Designing a minibinder against the kinase RsbW

The target was the serine/threonine-protein kinase RsbW from Eubacteriales.

Target sequence: MSEVIKMQFPAKREYIKAIRLAVSGIACNIDYNIDEIEDLKACVAEACILFLCRQASDGLEITLGCDDAIRVSVRGTGNMKMCEECTDCTGFSEEISRLMIESLSDDADFHEENGVLQEVTFSKKPMVQ

Starting binder: SEERRRERKIKRIIKLIKLLEAQLEELAKIPVSGPFGDIIEMREESLKRLKKLLEKKLKEMRQ

Predicted starting complex, target first:
Amino acid sequence: MSEVIKMQFPAKREYIKAIRLAVSGIACNIDYNIDEIEDLKACVAEACILFLCRQASDGLEITLGCDDAIRVSVRGTGNMKMCEECTDCTGFSEEISRLMIESLSDDADFHEENGVLQEVTFSKKPMVQ
Amino acid sequence: SEERRRERKIKRIIKLIKLLEAQLEELAKIPVSGPFGDIIEMREESLKRLKKLLEKKLKEMRQ
């Protein structure tokens, strides 16, 4: 039976560092190497950026499904609307965030409804022995 | 043919590396002393790591 950890944060860039640390701390309980943990941290940060720059969400819900691998879900919560003049989105493109998540994880899914991003999910398998 | 498929993959990886280099150049123009400094540094580190991964894959595919 896998374990599920849910975390709720305000949708603010100041919390991305804390989210990365939480993922790193939980991933240490699984047989990932250092590079794999860094890849997970990068993916979750980029997923959060997608909700901060594309949509002005009130909050972020991070869900970790943990067994012999970690599956991460990032959802925007609360009042969500498209960010037309986001000053916090300096030089960040959605294309690059998607590219990084797809390249650094094994499975990535971007769930949209009517062009509005609802959830980003990704996983990474530890090196097989 | 398998050689043409491999050549297409190589060309795609080269294009991705160039895209990452362009993004790194754009991020270098943004002051790290501003409110986005932490996020810029985190993204730069991640982009450099991805670029190294792609360069390693490219070297392996050419050998």
């Amino acid at each position: 039976m896998s374990e599920v950890i849910k975390m709720q944060f305000p949708a603010k860039r100041e919390y991305i560092k804390a989210i990365r640390l939480a993922v790193s701390g939980i991933a240490c309980n699984i047989d990932y190497n250092i590079d794999e943990i860094e890849d997970l941290k990068a993916c979750v940060a980029e997923a959060c950026i997608l909700f901060l720059c594309r949509q002005a969400s009130d909050g972020l819900e991070i869900t970790l499904g943990c067994d012999d691998a970690i599956r991460v879900s990032v959802r925007g919560t609360g009042n969500m609307k498209m960010c037309e003049e986001c000053t916090d989105c300096t030089g960040f493109s959605e294309e690059i965030s998607r590219l990084m998540i797809e390249s650094l994880s094994d499975d990535a899914d971007f769930h949209e409804e009517n062009g509005v991003l609802q959830e980003v999910t990704f996983s990474k398998k530890p090196m097989v022995q | 043919s398998e050689e043409r498929r491999r050549e297409r993959k190589i060309k795609r990886i080269i294009k991705l590396i160039k895209l990452l280099e362009a993004q790194l150049e754009e991020l270098a123009k943004i002051p790290v002393s501003g409110p986005f400094g932490d996020i810029i540094e985190m993204r730069e580190e991640s982009l450099k790591r991805l670029k190294k991964l792609l360069e390693k894959k490219l070297k392996e595919m050419r050998q």

All structures here were modeled, and every effect on binding is a prediction drawn from them, not a measurement.

The first design swapped Leu50 to Phe in the binder's second helix, where the leucine lay against the target's Met100 and Ser103. Per the model, binding moved upward, and this design became the current lead. Phe50 kept those neighbors and reached target Leu104, so the larger ring probably covered more of a mostly hydrophobic patch. Elsewhere, binder Ile40 gained contact with target Phe92.

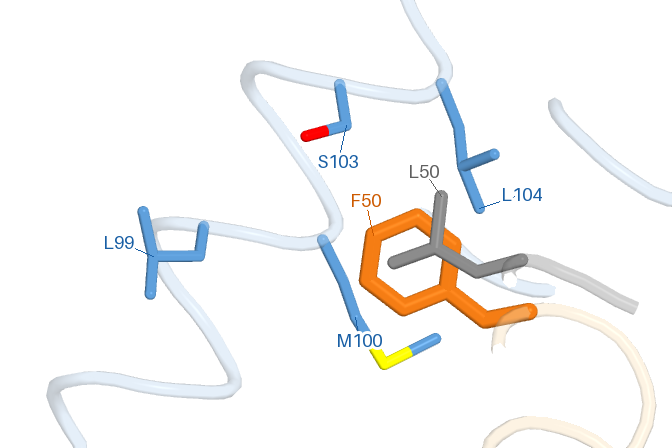
Leu50 to Phe beside target Leu99, Met100, Ser103 and Leu104, with the old side chain gray, the new one orange and target residues blue. Only one of the repeated predictions is pictured each time, with dashes for its possible hydrogen bonds; a bond that most other predictions lack is treated as absent in the text.

Next came Met42 to Gln, also in the second helix. The methionine rested on the target's Ile16, Arg20 and Ala45. Looking at this swap, the predicted binding verdict was unfavorable. Gln42 hydrogen-bonded to Arg20 but left Ile16 and Ala45, suggesting that a polar contact was poor payment for lost nonpolar packing.

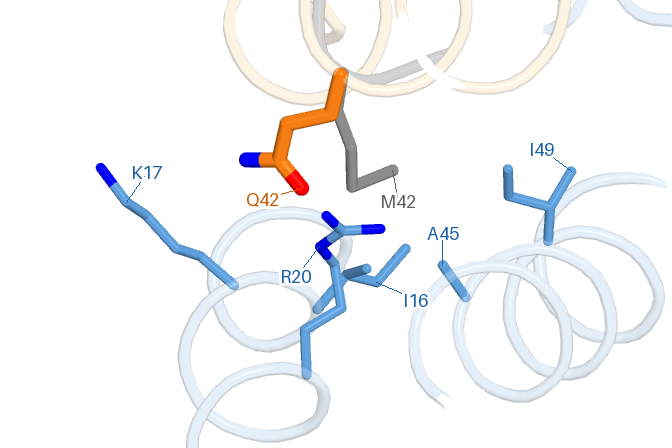
Met42 to Gln near target Ile16, Arg20 and Ala45.

One design combined Leu16 to His, Ser46 to Asp, Arg49 to Ile and Phe50 to Tyr. On the target, Leu16 touched Leu99, Ser46 grazed Arg20, Ala42 and Met100, and Phe50 covered its patch. Arg49 formed a salt bridge with target Asp39, hydrogen-bonded to the Asp35 backbone and leaned on Glu38. Binding-wise, the variant was predicted to be severely impaired. His16 stayed on Leu99, Asp46 paired with Arg20, and Tyr50 hydrogen-bonded to Ser103 but lost Leu104. Ile49 held nothing steadily, a plausible cost, though the swaps could not be judged separately.

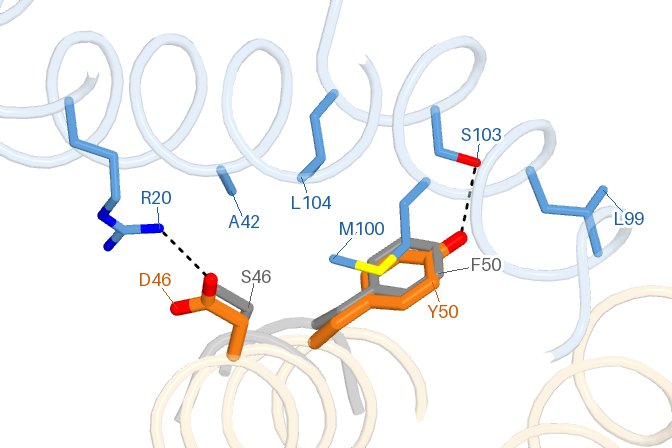
Phe50 to Tyr and Ser46 to Asp near target Arg20, Ala42, Met100, Ser103 and Leu104.

Glu26 to Ala changed a first-helix residue with no lasting target contact. When this variant was assessed, its computed binding was on par with the current lead's, and the swap was not kept. Ala26 only brushed target Gly91, so neither side chain seemed to contribute much.

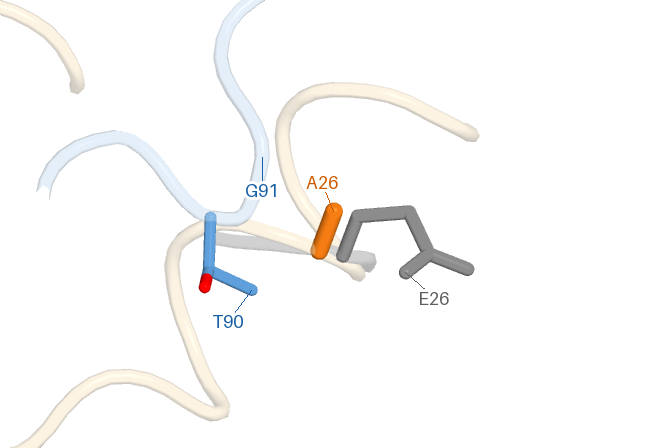
Glu26 to Ala near target Thr90 and Gly91.

In the binder's loop, Pro35 to Gln replaced a residue that just grazed target Arg13. For predicted binding, the swap was inconsequential, and the lead stood. Gln35 found no stable partner, as might be expected at the interface's edge.

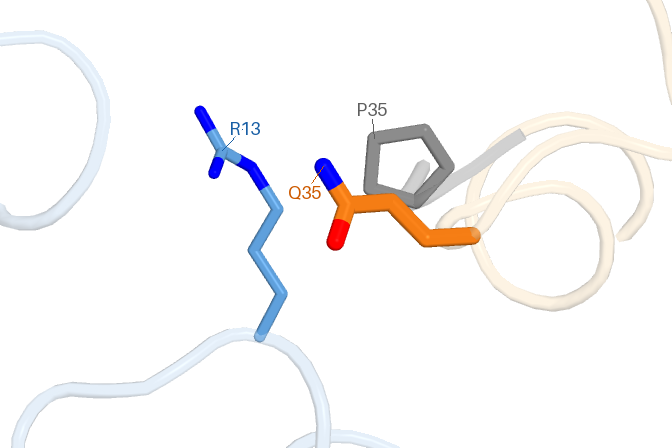
Pro35 to Gln near target Arg13.

Arg49 to Met altered only the second-helix arginine that engaged the target's Asp35, Glu38 and Asp39. The model's verdict was a greatly impaired binder. It could not place this design on the target with confidence, so no new contacts could be read. Methionine is long but uncharged and lacks arginine's hydrogen-bond donors, which suggested that this acidic patch needed a positive partner.

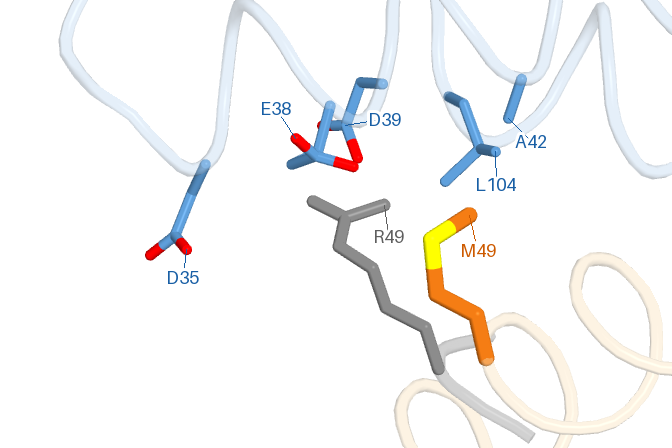
Arg49 to Met near target Asp35, Glu38 and Asp39.

Ile40 to Trp enlarged a second-helix residue that sat against target Phe92. Per the model, binding moved downward from the current lead. Trp40 lay on target Asp88 and Cys89 instead, while binder Gln23, Leu27 and Ile39 lost contacts along the target's loop from Gly91 to Ser93. The bulky ring may have disturbed the fit of that loop.

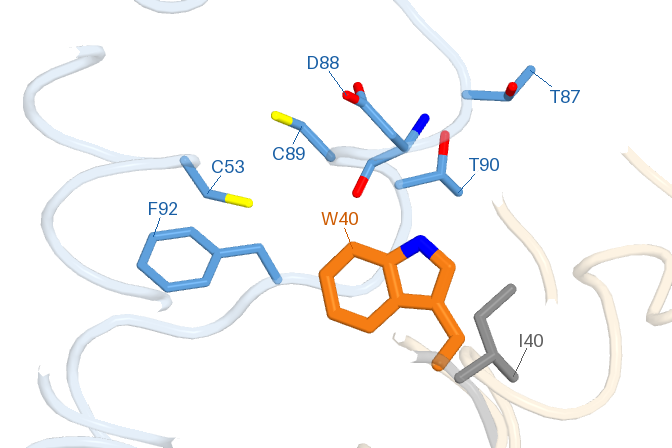
Ile40 to Trp near target Asp88, Cys89 and Phe92.

Another design joined Leu27 to Glu, Leu47 to Phe, Arg49 to Ser and Leu53 to Phe. On the target, Leu27 touched Gly91, Leu47 touched Met100, Arg49 held the acidic patch, and Leu53 skimmed Asp39 and Leu104. Looking at the set, the predicted verdict was strongly unfavorable. Glu27 met target Phe92 and Phe47 added Ile96, but Ser49 and Phe53 made no steady contact. Losing the arginine was the likeliest cause, given the methionine result, although the other swaps may have contributed.

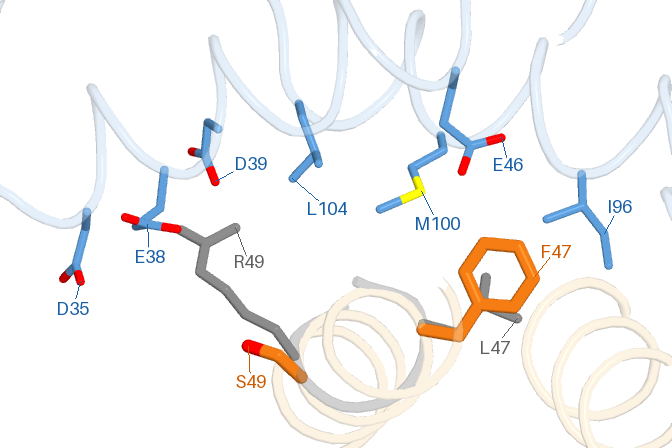
Leu47 to Phe and Arg49 to Ser near target Asp35, Glu38, Asp39, Ile96 and Met100.

Met42 to Phe returned to the methionine lying on target Ile16, Arg20 and Ala45. Binding-wise, this variant was essentially unchanged in the model and was not adopted. The ring lost Ile16, kept Arg20 and Ala45, and added target Lys41 and Ala42, while binder Asp38 gained a salt bridge with Arg20. Unlike glutamine, it apparently offered enough nonpolar surface to stand in for methionine.

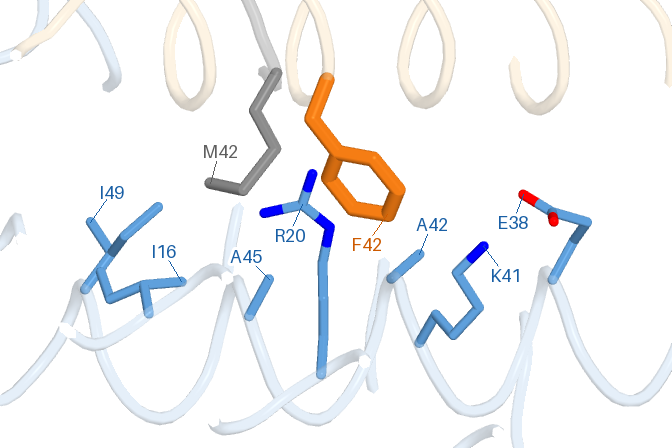
Met42 to Phe near target Ile16, Arg20, Lys41, Ala42 and Ala45.

Leu16 to Ile, Gln23 to Lys, Pro35 to Arg and Met42 to Ile were then tried together. Leu16, Pro35 and Met42 had the contacts already described, and first-helix Gln23 touched target Ile96 and hydrogen-bonded to the backbone of Gly91 and Ser93. This variant's computed binding was weaker than the current lead's. Binder Ile16 stayed on Leu99 and Arg35 merely brushed target Thr87 and Asp88. Lys23 lost the hydrogen bonds, and Ile42 traded the target's Ile16 and Ala45 for Lys17. Either loss could have mattered.

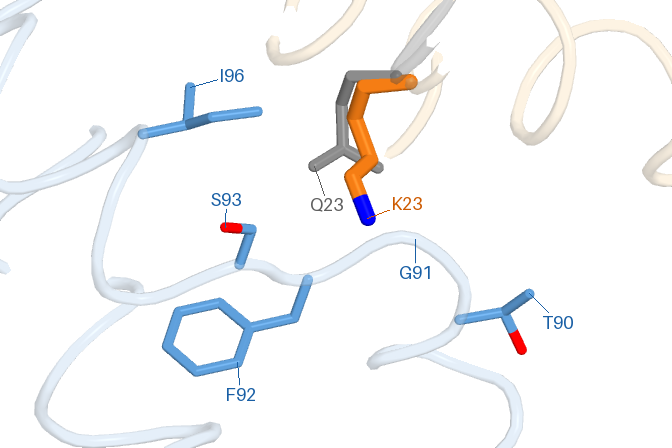
Gln23 to Lys near target Gly91, Ser93 and Ile96.

Phe36 to Tyr added a hydroxyl to a second-helix ring resting on target Arg13 and Asp88. For binding, the swap was predicted to make little difference, and it was left behind. Tyr36 gained a hydrogen bond to Arg13 but left Asp88, and binder Ile39 lost target Phe92. The gains and losses may have canceled.

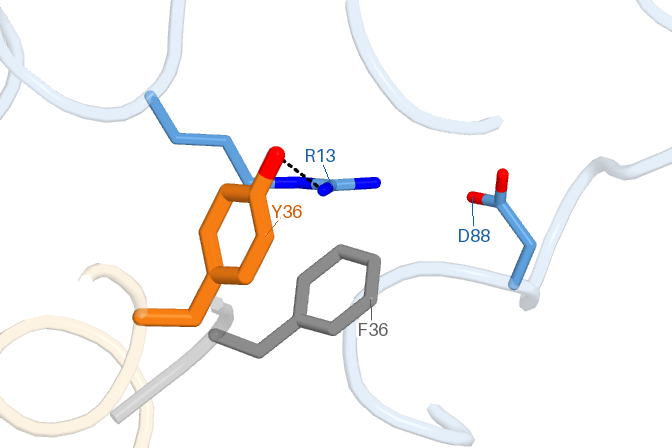
Phe36 to Tyr near target Arg13 and Asp88.

The next design carried Leu27 to Glu, Phe36 to Asp, Ile39 to Phe and Ser46 to Asp. On the target, Leu27 touched Gly91, Phe36 touched Arg13 and Asp88, Ile39 nestled among Arg13, Ile16, Ile49 and Phe92, and Ser46 lay loosely by Arg20. The computed verdict was an improved binder, and the new lead retained all four swaps. Asp36 formed a salt bridge with Arg13, as did Asp46 with Arg20, despite sitting near the target's own Glu46. Phe39 kept the same neighbors with a larger side chain, and Glu27 lay on Phe92. Charge pairing and fuller packing were both plausible benefits, but neither was isolated. Glu27 and Asp46 had each appeared in a design predicted to bind far worse, both times without Arg49, showing how a combination can obscure its parts.

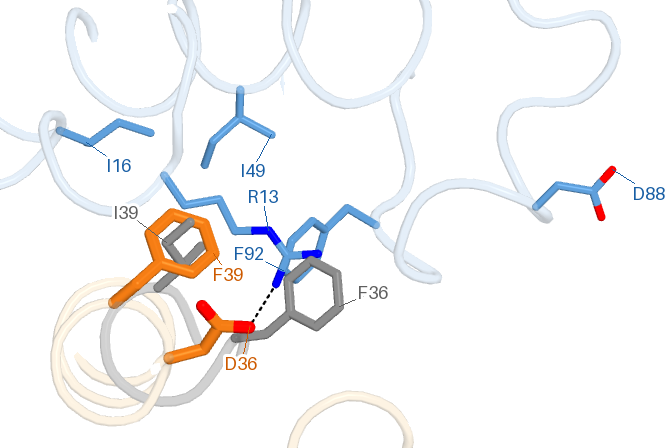
Ile39 to Phe and Phe36 to Asp near target Arg13, Ile16, Ile49 and Phe92.

Asp46 to Glu lengthened the binder side chain that paired with target Arg20 and touched Ala42. Per the model, binding moved sharply downward from the current lead. The salt bridge vanished, the glutamate reached target Met100 while remaining near the target's Glu46, and the binder shifted, pulling Phe39 off target Arg13 and Ile16. The charge was the same, so the extra carbon probably made the side chain too long for this spot.

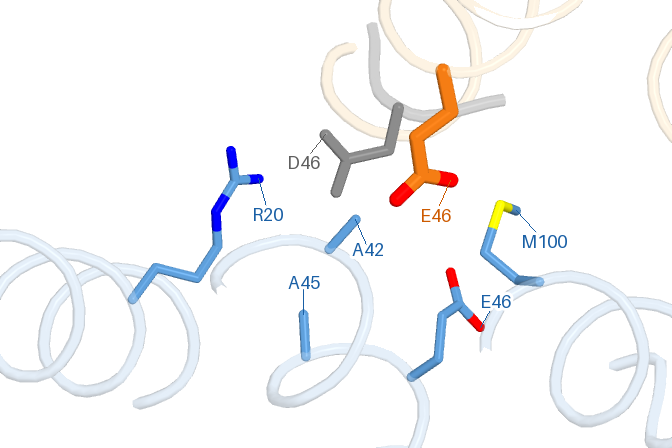
Binder Asp46 to Glu near target Arg20, Ala42, Glu46 and Met100.

Leu16 to Glu put a charge in the first helix, where the leucine touched target Leu99. Looking at this swap, the predicted verdict was favorable, and the design became the current lead. Glu16 still lay against Leu99, and binder Phe50 now reached that residue too. No salt bridge appeared, and the contacts did not clearly explain the gain.

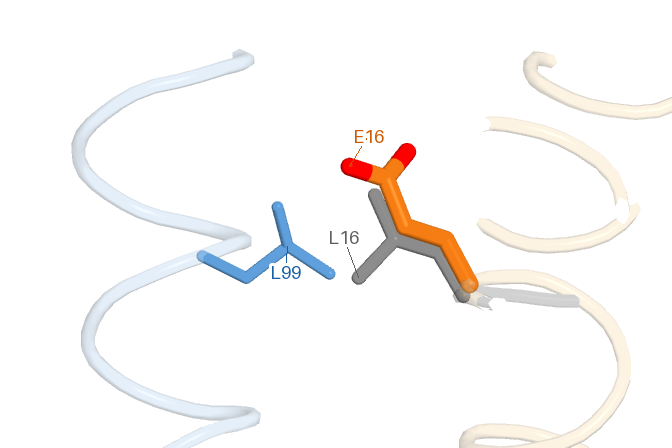
Leu16 to Glu near target Leu99.

A further design grouped Glu16 to Lys, Leu20 to Phe, Met42 to Arg and Leu53 to Val. On the target, Glu16 touched Leu99, Leu20 touched Ile96, Met42 lay on Ile16 and Arg20, and Leu53 grazed Leu104. Binding-wise, the variant was heavily impaired in the model. Lys16 kept Leu99 and Phe20 spread onto Leu99 and Met100, but Arg42 and Val53 had no stable contacts, and binder Glu27 and Phe39 lost target Phe92. Placing arginine near target Arg20 may have added repulsion to lost packing, though that swap was not tested alone.

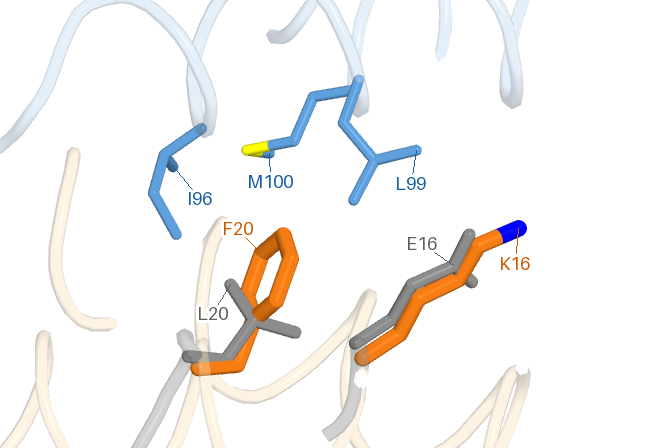
Leu20 to Phe and Glu16 to Lys near target Ile96, Leu99 and Met100.

Gln23 to Glu changed a binder residue that now hydrogen-bonded to the target's Gly91 backbone and touched Ile96. This variant's expected binding was about level with the current lead's, so Gln23 stayed. Glu23 kept Ile96, touched Phe92 and bonded to the Ser93 backbone instead. One backbone hydrogen bond apparently substituted for another.

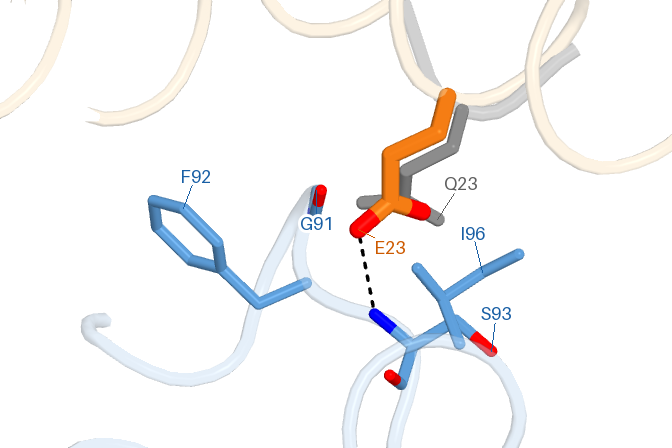
Gln23 to Glu near target Gly91, Phe92, Ser93 and Ile96.

Arg43 to Tyr replaced a second-helix residue that formed a salt bridge with target Glu46, hydrogen-bonded to Ser97 and lay against Ile49 and Phe92. For predicted binding, the swap was very harmful. Tyr43 still touched Glu46, Ile49 and Phe92, but both polar interactions disappeared and the binder shifted, with its Glu16 and Leu19 losing their contacts. Packing alone seemed unable to replace the arginine's charge and hydrogen bonding.

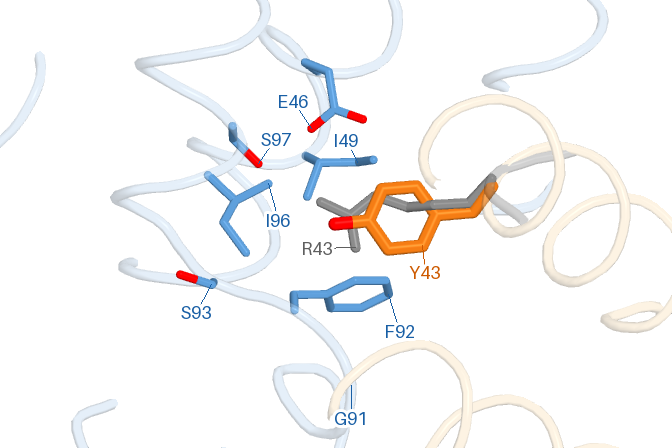
Arg43 to Tyr near target Glu46, Ile49, Phe92 and Ser97.

Leu20 to Ile reshaped a first-helix residue resting on target Ile96. The model's verdict was an equivalent binder, and Leu20 was retained. Ile20 made the same contact, suggesting that either branching pattern fitted.

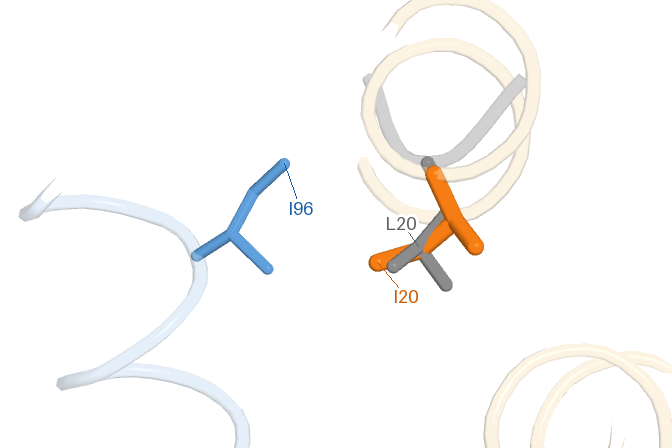
Leu20 to Ile near target Ile96.

Ile30 to Val shortened a binder loop residue that only skimmed target Thr90. Per the model, binding moved neither up nor down, and the lead stood. Val30 skimmed Thr90 too, so the missing carbon probably had little to do. Binder Glu27 lost target Phe92 without evident cost.

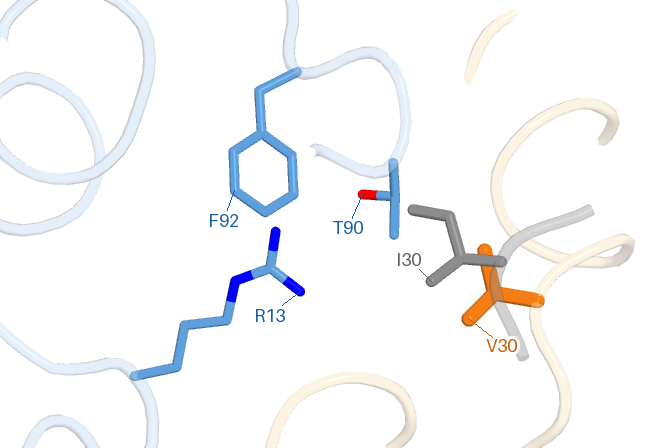
Ile30 to Val near target Arg13, Thr90 and Phe92.

The best design overall therefore carried Leu16 to Glu, Leu27 to Glu, Phe36 to Asp, Ile39 to Phe, Ser46 to Asp and Leu50 to Phe. It was predicted to bind far better than the starting binder, with a confidently modeled interface.

Final binder: SEERRRERKIKRIIKEIKLLEAQLEEEAKIPVSGPDGDFIEMREEDLKRFKKLLEKKLKEMRQ

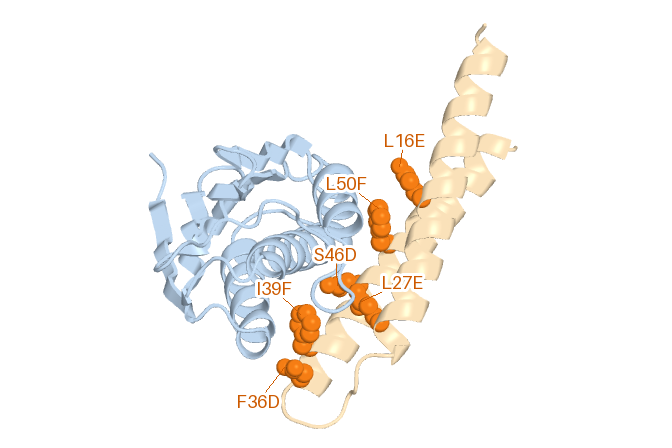
The whole final complex, with the target pale blue, the binder pale orange and side chains that differ from the start as orange spheres.

The predictions favor a binder whose second helix matches the target's charges precisely. They call for arginine at binder position 49, facing target Asp35, Glu38 and Asp39, and at position 43, facing target Glu46 and Ser97. Position 46 favors aspartate over glutamate opposite target Arg20. Asp36 suits target Arg13, although it was only tested alongside other swaps.

Around those charges, the predictions favor hydrophobic packing: phenylalanine at binder position 50 against the target's Leu99, Met100, Ser103 and Leu104, and methionine or phenylalanine at 42. Phe39 fits by target Ile16, Ile49 and Phe92, again with shared credit. In the first helix, they support leucine or isoleucine at 20 against target Ile96, glutamine or glutamate at 23 to bond with the target's loop backbone, and glutamate at 16, for unclear reasons. Binder positions 26, 30 and 35 appear tolerant of the swaps tried singly. The changes to avoid, by these predictions, are replacing Arg43 or Arg49 with uncharged residues, lengthening Asp46, making position 42 polar and putting tryptophan at 40.